Client: The target is CutA1 divalent ion tolerance protein: MVLPEFAVVFCTAPAGEAEALARALVDARLAACVNVVDVHSCFRWKGTVENEAERLLVAKTQHRLLEPLIERIRELHSYETPEIIALPIVGGYAPYLDWVREETA

The starting nanobody, numbered sequentially, is: QLQLVETGGGLVKPGGSLRLSCVVSGFSLSDYVMAWVRQAPGKELEWVSSILVKKDLIYYEDSVKGRFTISTDNAKNTLYLQMSSLKPEDTAVYYCARRDLDYPRYDYWGQGTQVTVSS

This is the structural model for those sequences.
């Protein structure tokens, strides 16, 4: 199986940390762009369903960079088990994807 | 019992400096995310800075970066905020707060200490 060249990565973080994390990933050229979106998370915590405000990071990068990207997020994230999931980009606007490749070289 | 007690607030002129302290008892601050959060008159709470000692992680809100320094003295179980180049917009009540790992909301807060930056 051949994986697509590009990936989008989702990661949630506390509001006070998300922007710094996004900047660090772009500065390291591990992502070309990271959107930061306000979200409300619903999850079970210590037996109770919780509803809390968080930030969602949407990073655009190359598949080959997933391992170093995940490791960098893990190093910088205050959670011990942060949400970090990757989805393949199966297609897109070619000049934008070229830009993603260039900014993550 | 869990306690967070802030001290060090006061009146200071623009451009001046203050050091805030937060003495923590009932838990080791190195096991949690510790933060400074402030509230200016009539405004919402604003996160200022956080530190997670066990991972050597420190974060700052953009408007205080380069002017404020968060640190700890683990032997005294004390969190600090060194503030320099203070501006009138830094006027607020400053709270020390604790957050569990893997949980986005602060669960314990201090009483707050007033910082006023004025001529």
């Amino acid at each position: 199986m051949v994986l697509p060249e590009f990936a989008v990565v989702f990661c949630t973080a506390p509001a006070g940390e998300a922007e710094a994390l996004a900047r660090a990933l772009v500065d390291a050229r591990l992502a070309a762009c990271v959107n930061v979106v306000d979200v409300h998370s619903c999850f079970r915590w210590k037996g109770t369903v919780e509803n809390e405000a968080e930030r969602l990071l949407v990073a655009k990068t190359q598949h080959r960079l997933l391992e170093p990207l995940i490791e960098r997020i893990r190093e910088l994230h205050s959670y011990e088990t942060p949400e970090i999931i990757a989805l393949p980009i199966v297609g897109g606007y070619a000049p934008y994807l070229d830009w993603v490749r260039e900014e993550t070289a | 019992q869990l306690q967070l007690v802030e001290t060090g607030g006061g009146l200071v002129k623009p451009g001046g400096s203050l050091r805030l302290s937060c003495v923590v008892s009932g838990f080791s601050l190195s096991d949690y995310v510790m933060a400074w959060v402030r509230q200016a008159p009539g405004k919402e709470l604003e996160w200022v800075s956080s530190i997670l000692v066990k991972k050597d992680l420190i974060y700052y809100e953009d408007s205080v970066k380069g002017r404020f320094t968060i640190s700890t003295d683990n032997a005294k179980n004390t969190l600090y905020l060194q503030m320099s180049s203070l501006k009138p917009e830094d006027t607020a009540v400053y709270y020390c707060a604790r957050r569990d790992l893997d949980y986005p909301r602060y669960d314990y807060w201090g009483q707050g200490t007033q910082v006023t930056v004025s001529s």

Consultant: All structures and binding outcomes here are computed, not measured.

Client: True or false: Y103S makes the nanobody a weaker binder.

Consultant: False; predicted binding barely shifts, so the starting design remains the reference. Serine keeps tyrosine's contact with target W45 and hydrogen bond to E50, but loses F43 and E52. The large ring appears dispensable.

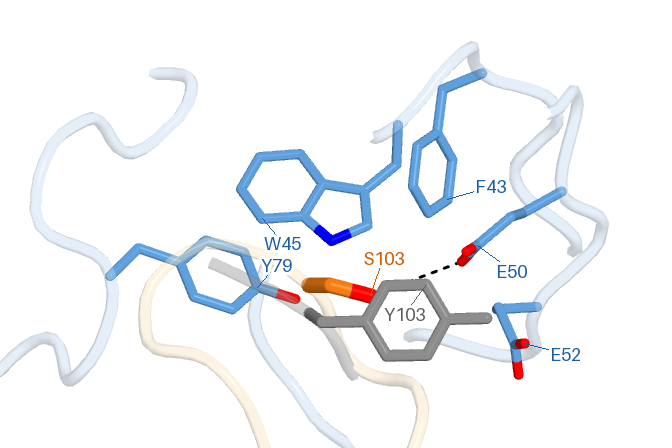
Y103S with target F43, W45, E50 and E52, showing the old side chain gray, the new orange and target residues blue. The close-ups each come from a single predicted structure, whose polar contacts are dashed; some don't hold up in repeat predictions, and the text doesn't count them.

Client: Is D56N/R105K favourable for binding?

Consultant: It is predicted to be neutral, and is not kept. Binder position 56 makes no lasting contact either way. Lysine still rests against target E52 without arginine's salt bridge, suggesting that bridge is not essential.

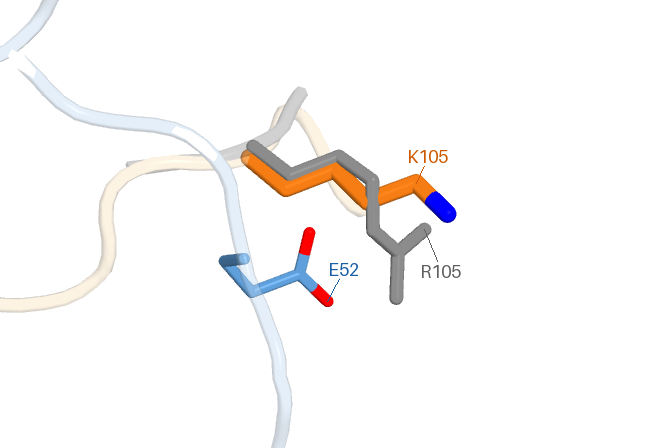
R105K beside target E52.

Client: What does L101H do to the strength of the complex?

Consultant: Nothing notable in the model, so leucine stays. Histidine retains contact with target E80 and adds hydrogen bonds to S78 and Y79. However, binder D100 loses its salt bridge to target K46, and binder D102 its bond to target T81, so the changes may cancel.

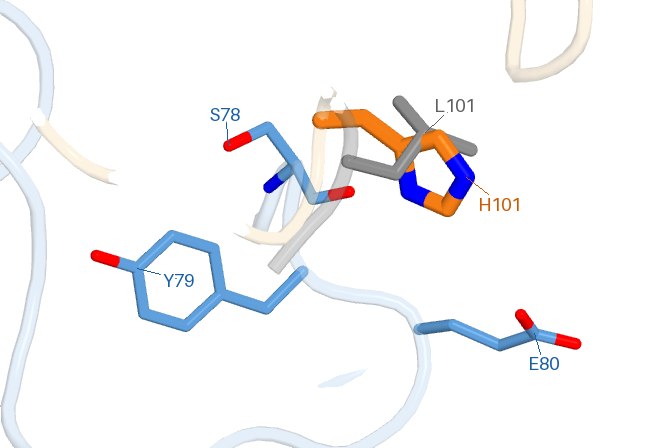
L101H with target S78, Y79 and E80.

Client: Does D100E/Y103H disrupt association with the target?

Consultant: No, predicted association improves, and this becomes the reference. In CDR3, the longer glutamate keeps the salt bridge to target K46 and also touches W45. Histidine preserves the ring contacts with target F43, W45, E50 and E52, though not the hydrogen bond to E52. Neither replacement can take the credit alone.

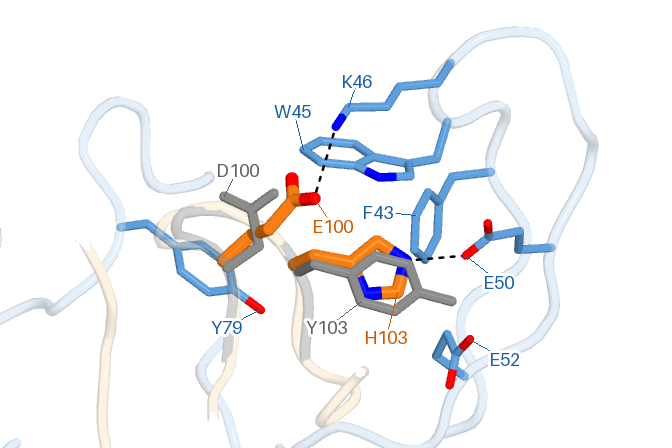
D100E/Y103H with target F43, W45, K46, E50 and E52.

Client: Would you expect K55Y/D102M to loosen the binder's hold?

Consultant: Yes, greatly in the prediction, so the pair is dropped. Binder K55 hydrogen-bonds to the target backbone at R74 and H77, as binder D102 does at E80 and T81. Removing these polar anchors may be responsible, but the variant cannot be placed reliably, so its contacts are unknown.

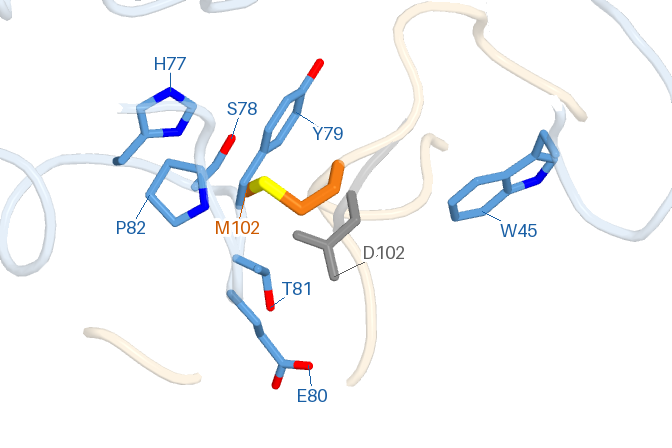
D102M overlaid on the reference pose, near target W45, Y79, E80 and T81.

Client: True or false: V53A/E100D weakens binding.

Consultant: True, predicted binding is weaker, and the reference stands. Binder position 53 has no stable contact before or after, and aspartate meets target W45 and K46 just as glutamate does. The contacts do not explain this round.

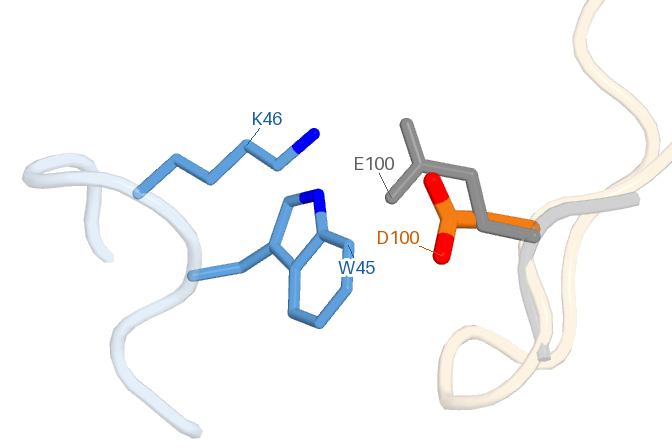
E100D with target W45 and K46.

Client: Is L52N/Y59L a favourable change?

Consultant: Yes, it is predicted to be favourable and becomes the reference. In CDR2, asparagine turns a packing contact with target S78 into a backbone hydrogen bond. Leucine keeps target E17 but gives up A20 and the bond to L76. Meanwhile, binder W47 gains target E17 and A20, and binder S50 hydrogen-bonds to E17. The pair may let neighbouring residues settle closer.

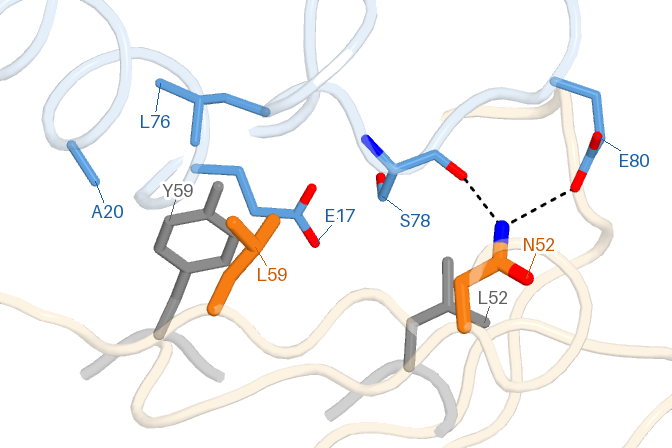
L52N/Y59L with target E17, A20, L76 and S78.

Client: What does N52P/Y106F do to the complex's strength?

Consultant: Its computed strength hardly changes, so neither is kept. Proline leans against target S78 instead of hydrogen-bonding, and phenylalanine loses tyrosine's glancing contact with target E17. Binder K55 loses backbone bonds, perhaps offset by new packing from binder L57 and L59.

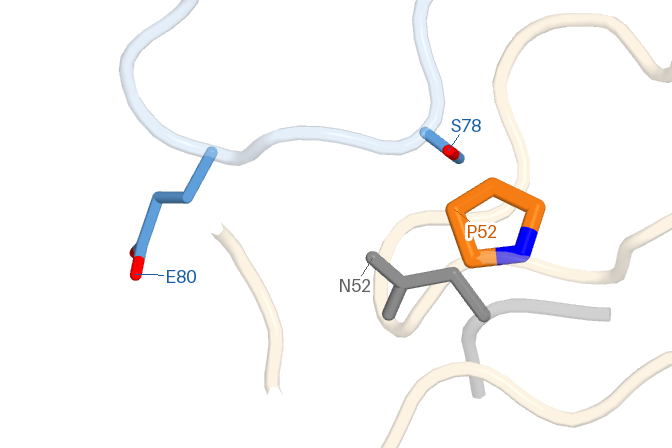
N52P with target S78 and E80.

Client: Does S50V/Y106E disrupt association?

Consultant: Yes, severely in the model, and the reference stands. Valine lacks the hydroxyl that bonds to target E17. Glutamate makes no lasting contact, but replaces a tyrosine that grazes that same acidic residue, so charge repulsion might contribute.

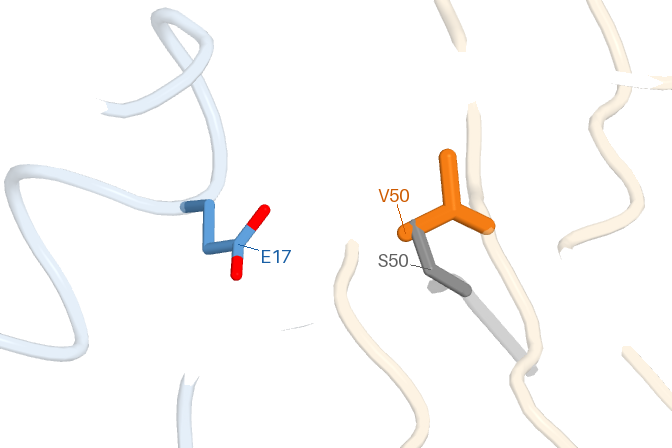
S50V beside target E17.

Client: Would you expect S50Y/P104F to loosen the hold?

Consultant: Yes, the predicted hold is far looser, so both are discarded. In the reference, serine bonds to target E17 and proline sits against target E52 and E54. Bulky rings may not fit there, though no dependable bound arrangement emerges to show it.

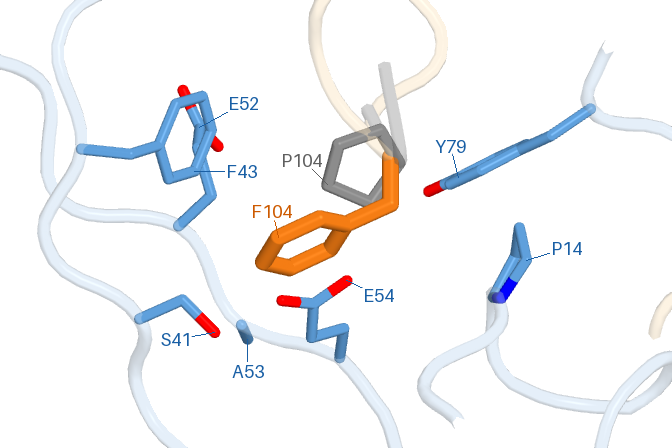
P104F overlaid on the reference pose, near target F43, E52 and E54.

Client: True or false: R99K makes this a weaker binder.

Consultant: True, it is predicted to be weaker, so arginine stays. This CDR3 arginine touches target P14, forms a salt bridge with E17 and hydrogen-bonds to S78. Lysine only brushes target P14, S78 and Y79. Charge alone seems insufficient without arginine's broad, branched tip.

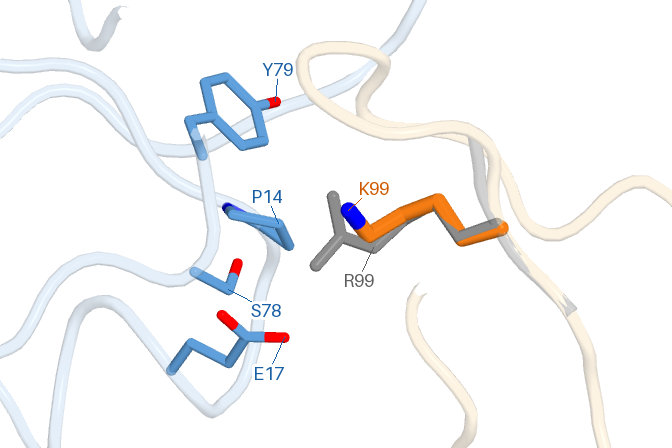
R99K with target P14, E17, S78 and Y79.

Client: Could you say whether D102A is favourable?

Consultant: It is strongly unfavourable in the prediction, and is dropped. Alanine still touches target W45, but loses aspartate's packing and backbone hydrogen bonds at E80 and T81. Binder E100 also loses a hydrogen bond to target W45. The carboxylate probably anchors CDR3 by accepting bonds from backbone amides.

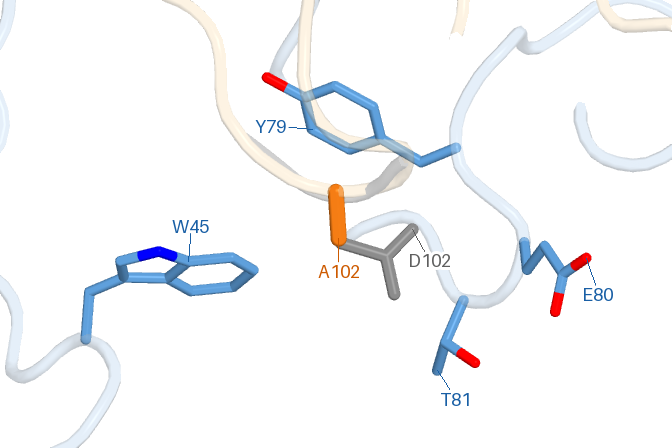
D102A with target W45, Y79, E80 and T81.

Client: What does L101I do to the strength of the complex?

Consultant: It strengthens the modelled complex, giving a new reference. Isoleucine keeps the contact with target E80 and adds Y79. Branching nearer the backbone may fit its hydrophobic surface better against that tyrosine.

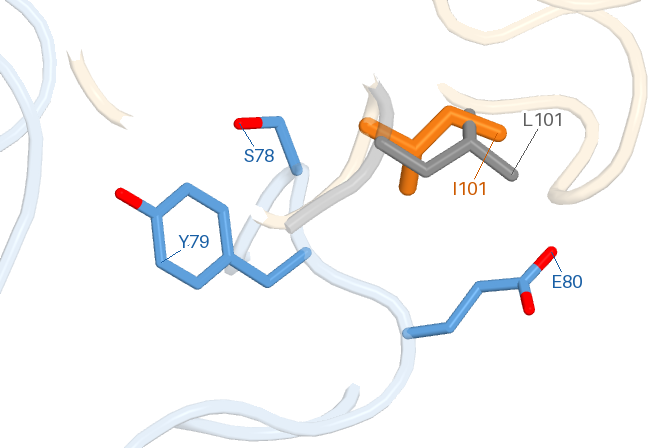
L101I with target S78, Y79 and E80.

Client: Does L59Y/R105L disrupt association?

Consultant: Yes, predicted association suffers badly, so the reference stands. Tyrosine regains its bond to the target L76 backbone, but binder W47 loses target E17 and A20. Leucine at 105 touches target E52 but cannot form a salt bridge. Either replacement could be responsible.

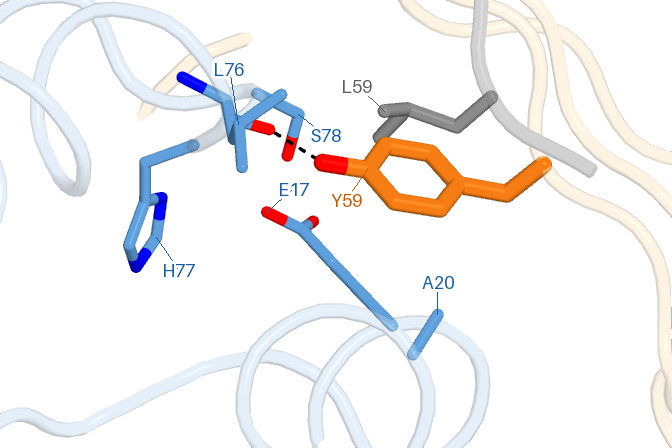
L59Y with target E17, A20 and L76.

Client: Would you expect R99Q to loosen the hold?

Consultant: Yes, a much looser hold is predicted, and arginine stays. Neutral glutamine keeps the bond to target S78 but loses the E17 salt bridge and packing with P14 and Y79. Binder W47 and S50 also lose target E17, suggesting that arginine organises this whole patch.

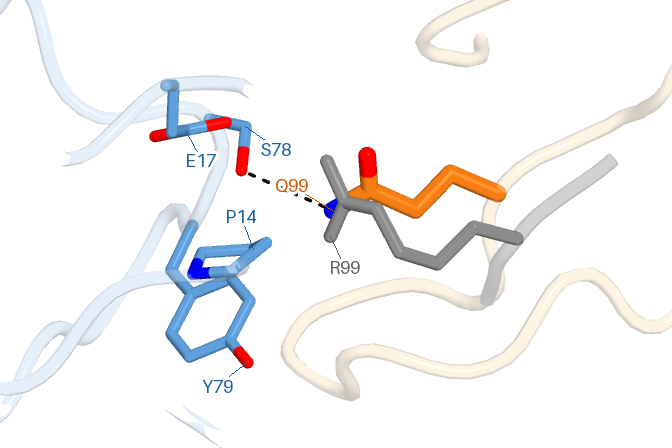
R99Q with target P14, E17, S78 and Y79.

Client: True or false: S50K/L57V weakens binding.

Consultant: True, predicted binding is far weaker, and neither is kept. Lysine replaces serine's hydrogen bond to target E17 with a salt bridge, yet binder W47 loses target E17 and A20, and binder R99 loses target P14. The shorter valine only skims target L76, where leucine packs. The new bridge apparently cannot repay the lost fit.

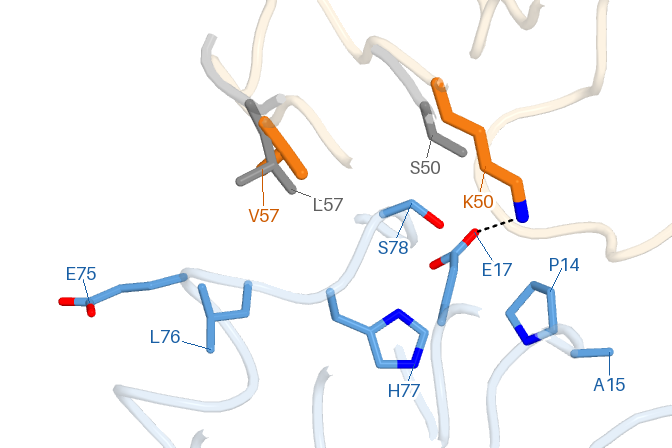
S50K/L57V with target P14, E17 and L76.

Client: Which design comes out best overall?

Consultant: The one carrying L52N/Y59L/D100E/L101I/Y103H, which has a confidently modelled interface and is predicted to bind far better than the start: QLQLVETGGGLVKPGGSLRLSCVVSGFSLSDYVMAWVRQAPGKELEWVSSINVKKDLILYEDSVKGRFTISTDNAKNTLYLQMSSLKPEDTAVYYCARREIDHPRYDYWGQGTQVTVSS

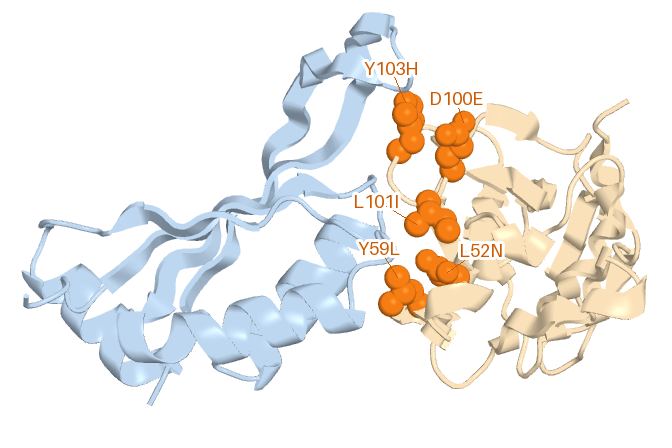
The whole final complex, with the target pale blue, the binder pale orange and side chains that differ from the start as orange spheres.

Client: What does this target want from a binder?

Consultant: The predictions favour two CDR3 anchors: arginine at 99 for target E17 and S78, and aspartate at 102 for the target backbone at E80 and T81. Around them, they favour glutamate at 100 facing target W45 and K46, and isoleucine at 101 against target Y79. Binder H103, P104 and a positive residue at 105 cover the target strands around F43 and E52, with 103 fairly tolerant.

In CDR2, they favour a small hydrogen-bonding serine at 50, lysine at 55 reaching the target backbone, and leucine at 57 against target L76. Asparagine at 52 paired with leucine at 59 appears to let framework W47 lie against target E17 and A20.

They argue against replacing either anchor, even with lysine at 99. Larger residues at 50 also look risky, although each comes with a second replacement. An added hydrogen bond or salt bridge offers little predicted benefit when neighbouring contacts are lost.